Student: The target is a DUF6980 domain-containing protein from Actinomycetes, possibly just one domain of it, and the binder is a nanobody, numbered sequentially along its chain.

Target: MSDQCCESMAFHLTWHCDLHEDPFDCPGALVEFIPKFQEYGLIVHDGGTSVIGIAFCPWCGSRLPDSQRDRWFEELDRRGIEPGGDDVPAEFEDDRWLQA

Starting design: QVQLQESGGGLVQPGGSLRLSCAASGFTLRYYDNRWYRQAPGEEREFVAFISGGGGGTNYADSVKGRFTISRDNGKNTLYLQMNSLKPEDTAVYFCVAIDRYANASWGQGTQVTVSS

Co-folded model of the target and the binder:
């Protein structure tokens, strides 16, 4: 969505380079939003998919939403489901699992 | 390009020790959650140990608490499992796993540990 805390965050979340479809391959890509965890993070260009979670916008200083990553793992553990396995429910692949 | 390679398995007598290593390439282990799993013949894969990315802590299966220690050497980009007081029940193929910020898992190929007289 375009409802970001500031124009700088909105710009950097939608920025892409001409040469690559994957932002992890674009050296200028700086930030990522992970919908299933409602989490913002900094991209680390180390050859993998490394992301460092952040709590505040680096441009405007606004507090960002708390990550839901720990709850995601706790909910799967409660159901006896192994993360990264073949039996992870489809609603856990995006923000749908957050619905009551 | 993302690769995990386990080593250090082998045959050991009950009460013995082994140290498993898992060398990572193509990514930086510190930014990933890391786990060890094991699978004995005819059994389902089971959780053994966890170490979080960024130093958030460790956790162990009850069956190995006090005997096994997970650790990570960030300078060598390598995950370890120190296994002490080994029992025949610890016989299994041991796998290392790296889980990225998206919760996608990358698995190693496994290393065999056999605890037998």
């Amino acid at each position: 969505m375009s409802d970001q805390c500031c124009e700088s965050m909105a710009f950097h979340l939608t920025w892409h380079c001409d040469l690559h479809e994957d932002p992890f391959d674009c050296p200028g890509a700086l930030v990522e939003f992970i919908p299933k965890f409602q989490e913002y993070g900094l991209i680390v260009h180390d050859g993998g998919t490394s992301v460092i979670g952040i709590a505040f916008c680096p441009w405007c200083g606004s507090r960002l939403p708390d990550s839901q990553r720990d709850r995601w793992f706790e909910e799967l553990d409660r159901r006896g489901i192994e993360p990264g396995g073949d039996d992870v429910p489809a609603e856990f692949e995006d923000d749908r699992w957050l619905q009551a | 390009q993302v690769q995990l390679q386990e080593s250090g398995g082998g045959l050991v007598q009950p009460g013995g020790s082994l140290r498993l290593s898992c060398a990572a390439s193509g990514f930086t282990l510190r930014y990933y959650d890391n786990r060890w799993y094991r699978q004995a013949p005819g059994e389902e894969r089971e959780f053994v140990a966890f170490i979080s990315g960024g130093g958030g802590g460790t956790n162990y299966a009850d069956s190995v608490k006090g005997r096994f220690t997970i650790s990570r050497d960030n300078g060598k980009n390598t995950l370890y499992l120190q296994m002490n007081s080994l029992k025949p029940e610890d016989t299994a193929v041991y796998f290392c796993v790296a889980i990225d910020r998206y919760a996608n898992a990358s698995w190693g190929q496994g290393t065999q540990v056999t605890v037998s007289s």

What is the site like?

Tutor: It spans helices, strands and loops, mixing hydrophobic and charged side chains. Every structure and binding effect here is a model's prediction, plausible but unmeasured.

Student: What do F27W and D33E in the binder's CDR1 do?

Tutor: Predicted affinity is far lower. F27 only grazed target D46 and G48, while D33 formed a salt bridge with target R69. The variant has no reliable pose, so the cause is unclear.

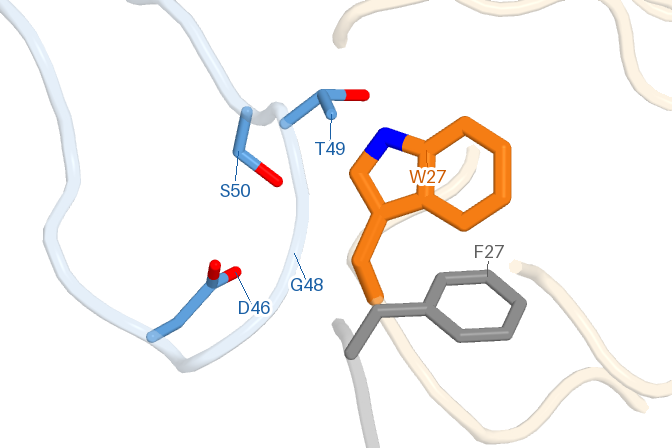
F27W near target D46 and G48, with the old side chain gray, the new one orange and target residues blue. The close-ups each come from a single predicted structure, whose polar contacts are dashed; some don't hold up in repeat predictions, and the text doesn't count them.

Student: And Y32A with D33T?

Tutor: They are predicted to weaken binding greatly, with no dependable pose. Alanine cannot reproduce Y32's hydrogen bonding to target T49 and packing against S50, and threonine lacks D33's charge. Either loss could matter.

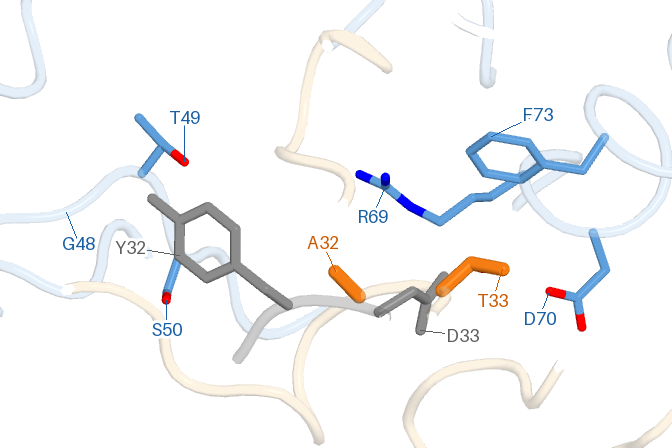
Y32A and D33T with target T49, S50 and R69.

Student: What about Y31F and Y32I?

Tutor: Predicted binding is again sharply reduced, and the pose uncertain. Y31 lay against target V44, S50 and I52. Both replacements lack a hydroxyl, and isoleucine also drops the ring, but their effects cannot be separated.

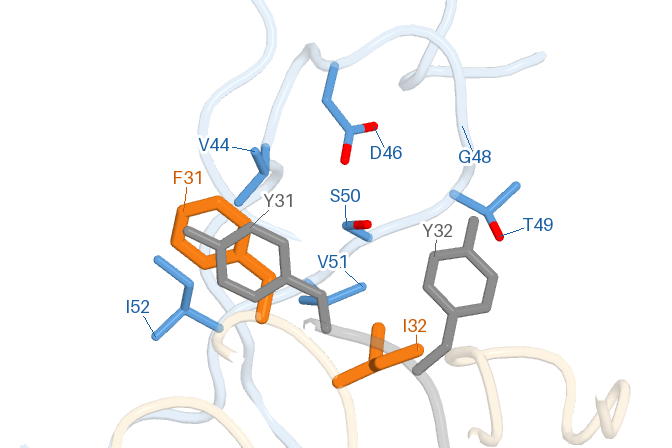
Y31F and Y32I with target V44, T49, S50 and I52.

Student: How do G55Y in CDR2 and I99Y in CDR3 fare?

Tutor: Predicted affinity is higher, making this the working design. I99 only brushed the target, whereas Y99 packs against target F73 and P83, good partners for an aromatic ring. Position 55 makes no lasting contact either way, though it may contribute. Binder R35 also gains a salt bridge with target D77, while binder Y37 leaves E82.

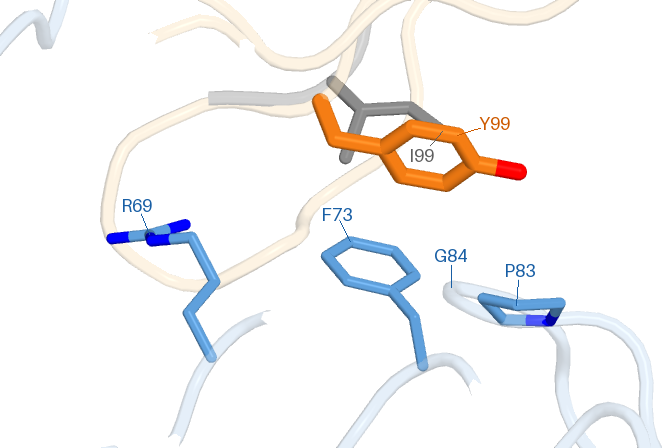
I99Y with target F73 and P83.

Student: What about Y31S with Y102N in CDR3?

Tutor: Predicted binding is essentially unchanged, so neither is kept. S31 trades tyrosine's packing for a hydrogen bond to the backbone of target V51. N102 loses Y102's hydrogen bond to target E32 and packing on I34, but its backbone still bonds to K36.

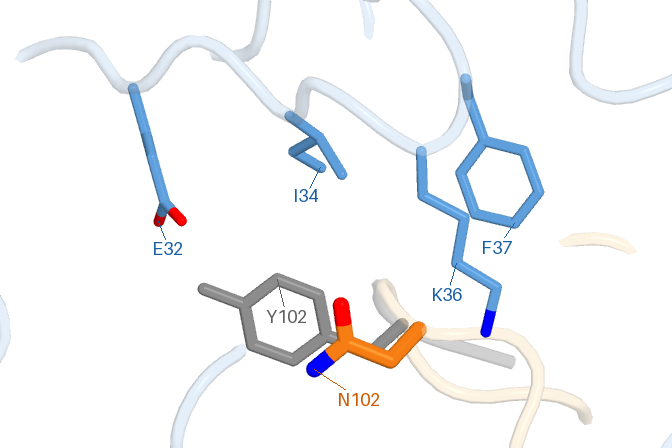
Y102N with target E32, I34 and K36.

Student: And S52R in CDR2?

Tutor: It is predicted to strengthen binding and joins the working design. Serine scarcely reached target D70. The long, positive arginine lies against that acid and forms a salt bridge, which probably explains the gain.

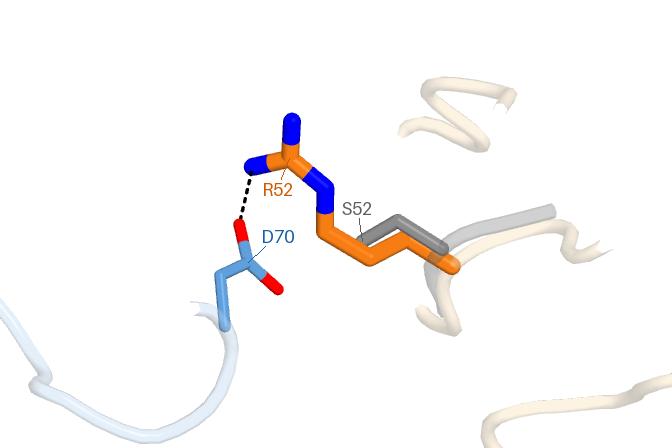
S52R with target D70.

Student: What does A105P in CDR3 do?

Tutor: The predicted effect is neutral, so it is set aside. Alanine skimmed target P83 and G84; proline settles against G84, apparently to little benefit.

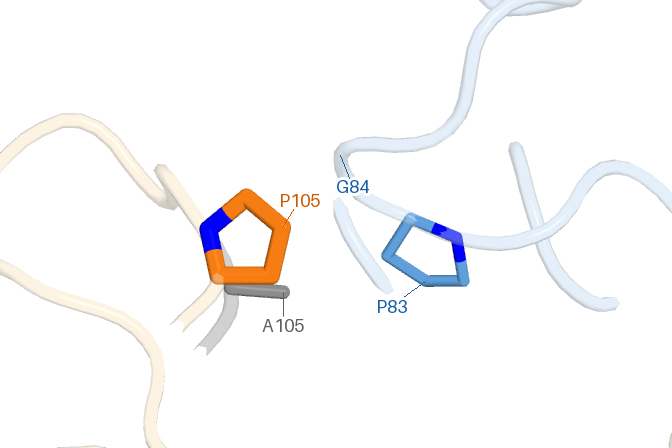
A105P with target P83 and G84.

Student: And A105P together with G53S in CDR2?

Tutor: Predicted binding is improved, and both are carried forward. P105 again rests on target G84, while position 53 has no stable contact before or after. Since proline alone was neutral, serine or the combination seems responsible, perhaps by restricting loop flexibility.

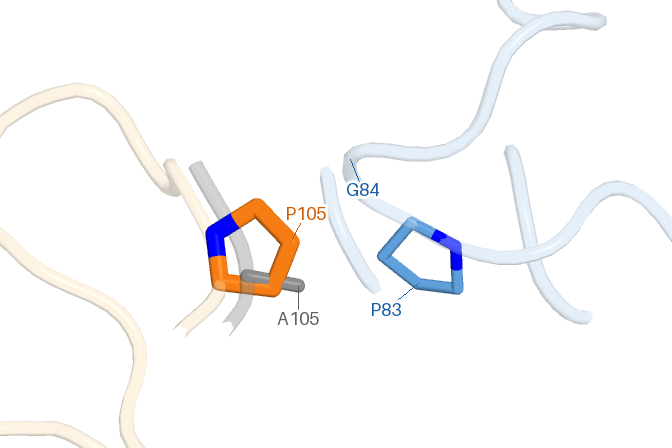
A105P, here paired with G53S, beside target P83 and G84.

Student: What about Y102L?

Tutor: Predicted affinity is about the same, and tyrosine stays. Leucine gives up target E32 and I34 but retains the backbone hydrogen bond to K36, suggesting that the ring is dispensable.

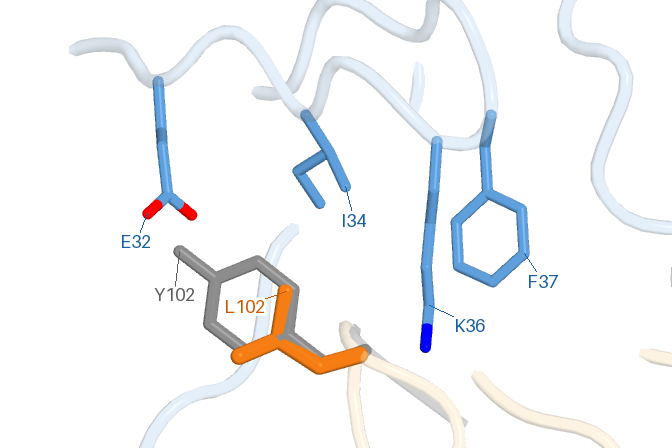
Y102L with target E32, I34 and K36.

Student: How about R52Y with Y102K?

Tutor: The predicted effect is negative. Y52 still touches target D70 but cannot form a salt bridge, and K102 keeps only the backbone bond to K36. Given the leucine result, I suspect the lost charge at 52, though lysine could also hurt.

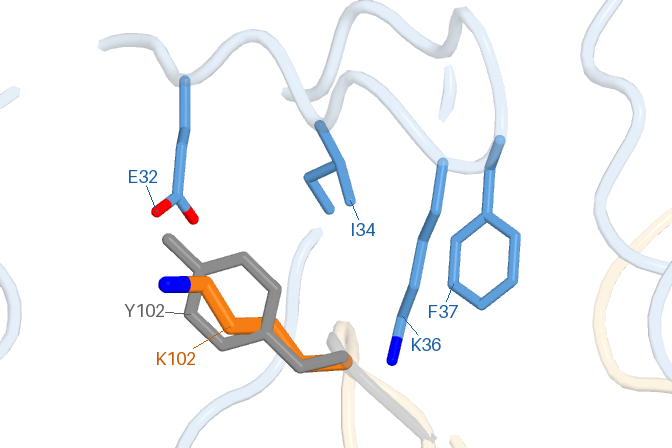
Y102K with target E32, I34 and K36.

Student: And Y31L with Y99H?

Tutor: They are expected to hurt badly. L31 still packs on target V44 and I52, and H99 on F73 and P83. Backbone hydrogen bonds from binder 31 to target S50 and binder R101 to target T49 disappear, but the contacts hardly explain so large a drop.

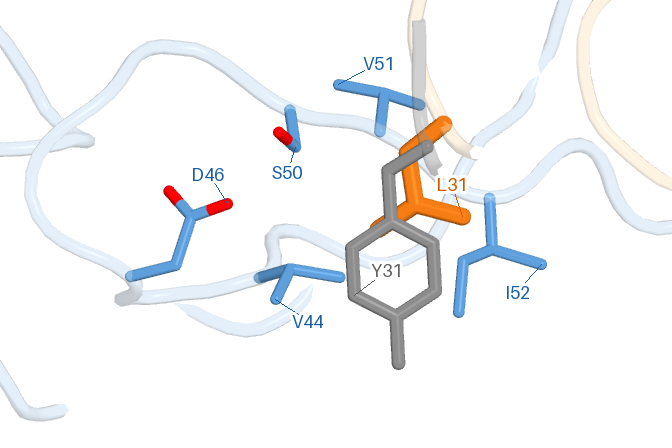
Y31L with target V44, S50 and I52.

Student: What do G26Q and F27S do in CDR1?

Tutor: The pair is expected to help, and enters the working design. Q26, like glycine, only skirts the target's D46–G48 loop. S27 hydrogen-bonds to D46, which phenylalanine merely grazed, and a small hydroxyl suits that acid. Binder Q1 also gains a backbone bond to target G47, although T28 and Y32 lose some hydrogen bonding. Neither change can take sole credit.

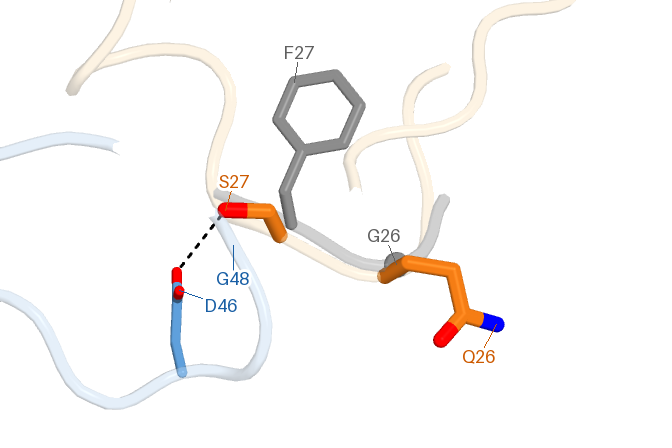
G26Q and F27S with target D46 and G48.

Student: What about R52G?

Tutor: Predicted affinity is much lower, so it is dropped. Glycine loses both the packing and the salt bridge with target D70. As a lone change, it supports arginine's importance here.

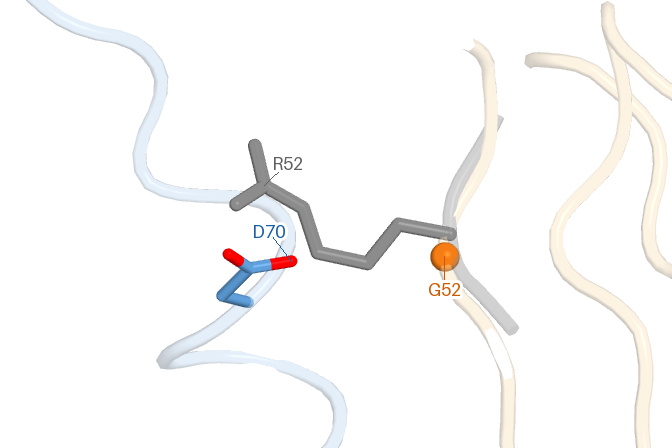
R52G with target D70.

Student: And S27T?

Tutor: That is predicted to weaken binding greatly. T27 loses the hydrogen bond to target D46 and only brushes S50, while binder Q1, T28 and Y32 lose bonds to the same loop. The extra methyl may disturb the local fit.

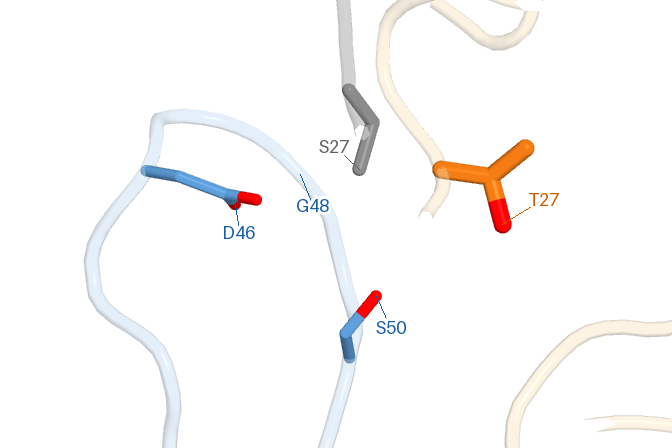
S27T with target D46, G48 and S50.

Student: How do R35S in CDR1 and Y102R fare?

Tutor: The predicted effect is strongly negative. R102 gains a salt bridge with target E32, but S35 loses the one with D77. Binder R52 also approaches the like-charged target R69, and S27 releases D46. Losing R35 is a plausible cause, though it is not isolated.

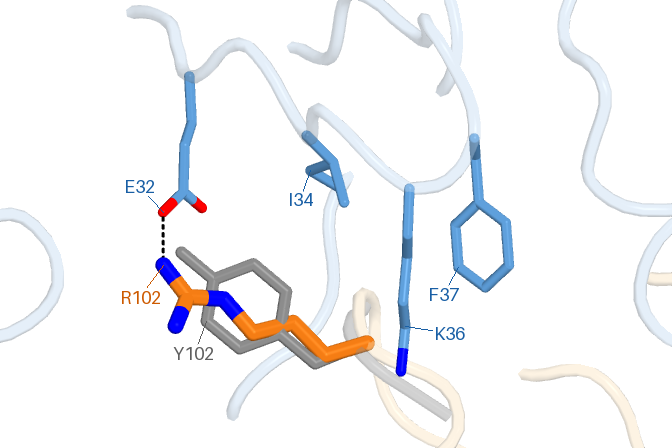
Y102R with target E32, I34 and K36.

Student: What about reverting with R52S and P105A?

Tutor: Predicted binding is greatly reduced. S52 offers target D70 a hydrogen bond in place of a salt bridge, and A105 leaves G84. Binder D33 also nears D70, acid against acid. This fits a preference for positive charge at 52, though losing proline may contribute.

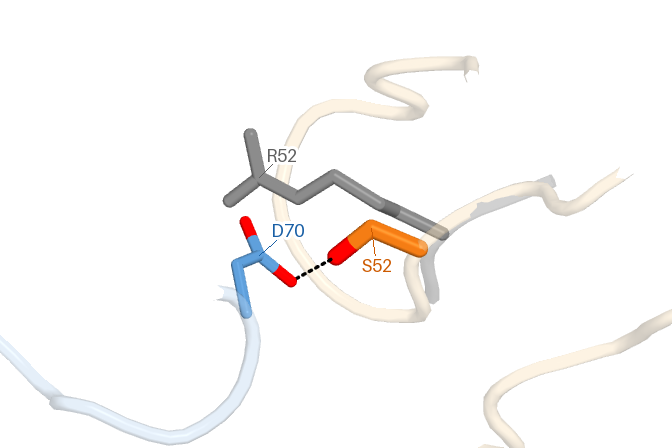
R52S with target D70.

Student: And D100H with R101I in CDR3?

Tutor: Predicted affinity is far lower, and the pose shifts. D100 hydrogen-bonded to target T49 and R69. R101 formed salt bridges with target D22 and E32 and packed against F24, I34 and V51. Now H100 has no lasting contact, and I101 lies against target E39, G53 and S67. The original pair probably anchors the loop.

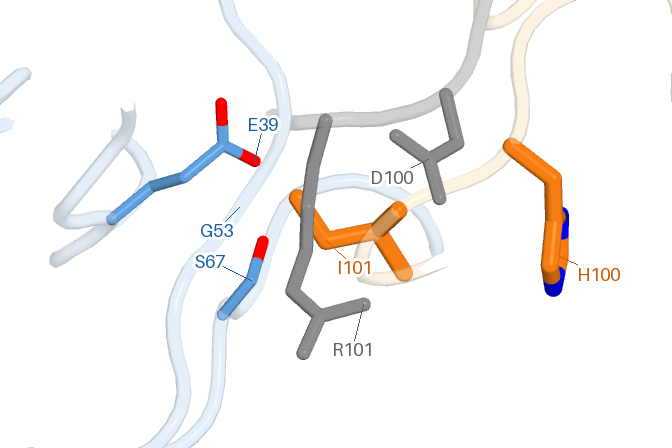
D100H and R101I with target E39, G53 and S67, the old binder overlaid on the new pose.

Student: Which design is best overall?

Tutor: The working design, carrying G26Q, F27S, S52R, G53S, G55Y, I99Y and A105P. Its predicted affinity is far higher than at the start, and its interface is confidently modelled.

Final design: QVQLQESGGGLVQPGGSLRLSCAASQSTLRYYDNRWYRQAPGEEREFVAFIRSGYGGTNYADSVKGRFTISRDNGKNTLYLQMNSLKPEDTAVYFCVAYDRYANPSWGQGTQVTVSS

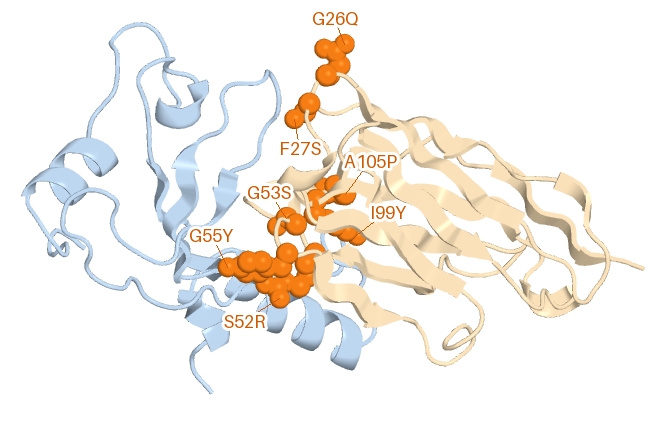
The final complex, with the target pale blue, the binder pale orange and changed side chains as orange spheres.

Student: So what does this target want from a binder?

Tutor: The predictions favor arginines facing its acids: binder R52 at D70 most clearly, and probably R35 at D77 and R101 at D22 and E32. They favor keeping binder D33 opposite target R69 and D100 beside T49. The target's D46–S50 loop suits a small serine at binder 27 and tyrosine at 32, while F73 and P83 suit tyrosine at 99, though much of this evidence comes from paired changes.

Binder 102 tolerates leucine, and asparagine when paired with serine at 31. Avoid threonine at 27 and losing the charge at 52, and be wary of replacing Y32, D33, R35, Y99 or the D100–R101 pair, since every variant that did so has much lower predicted affinity.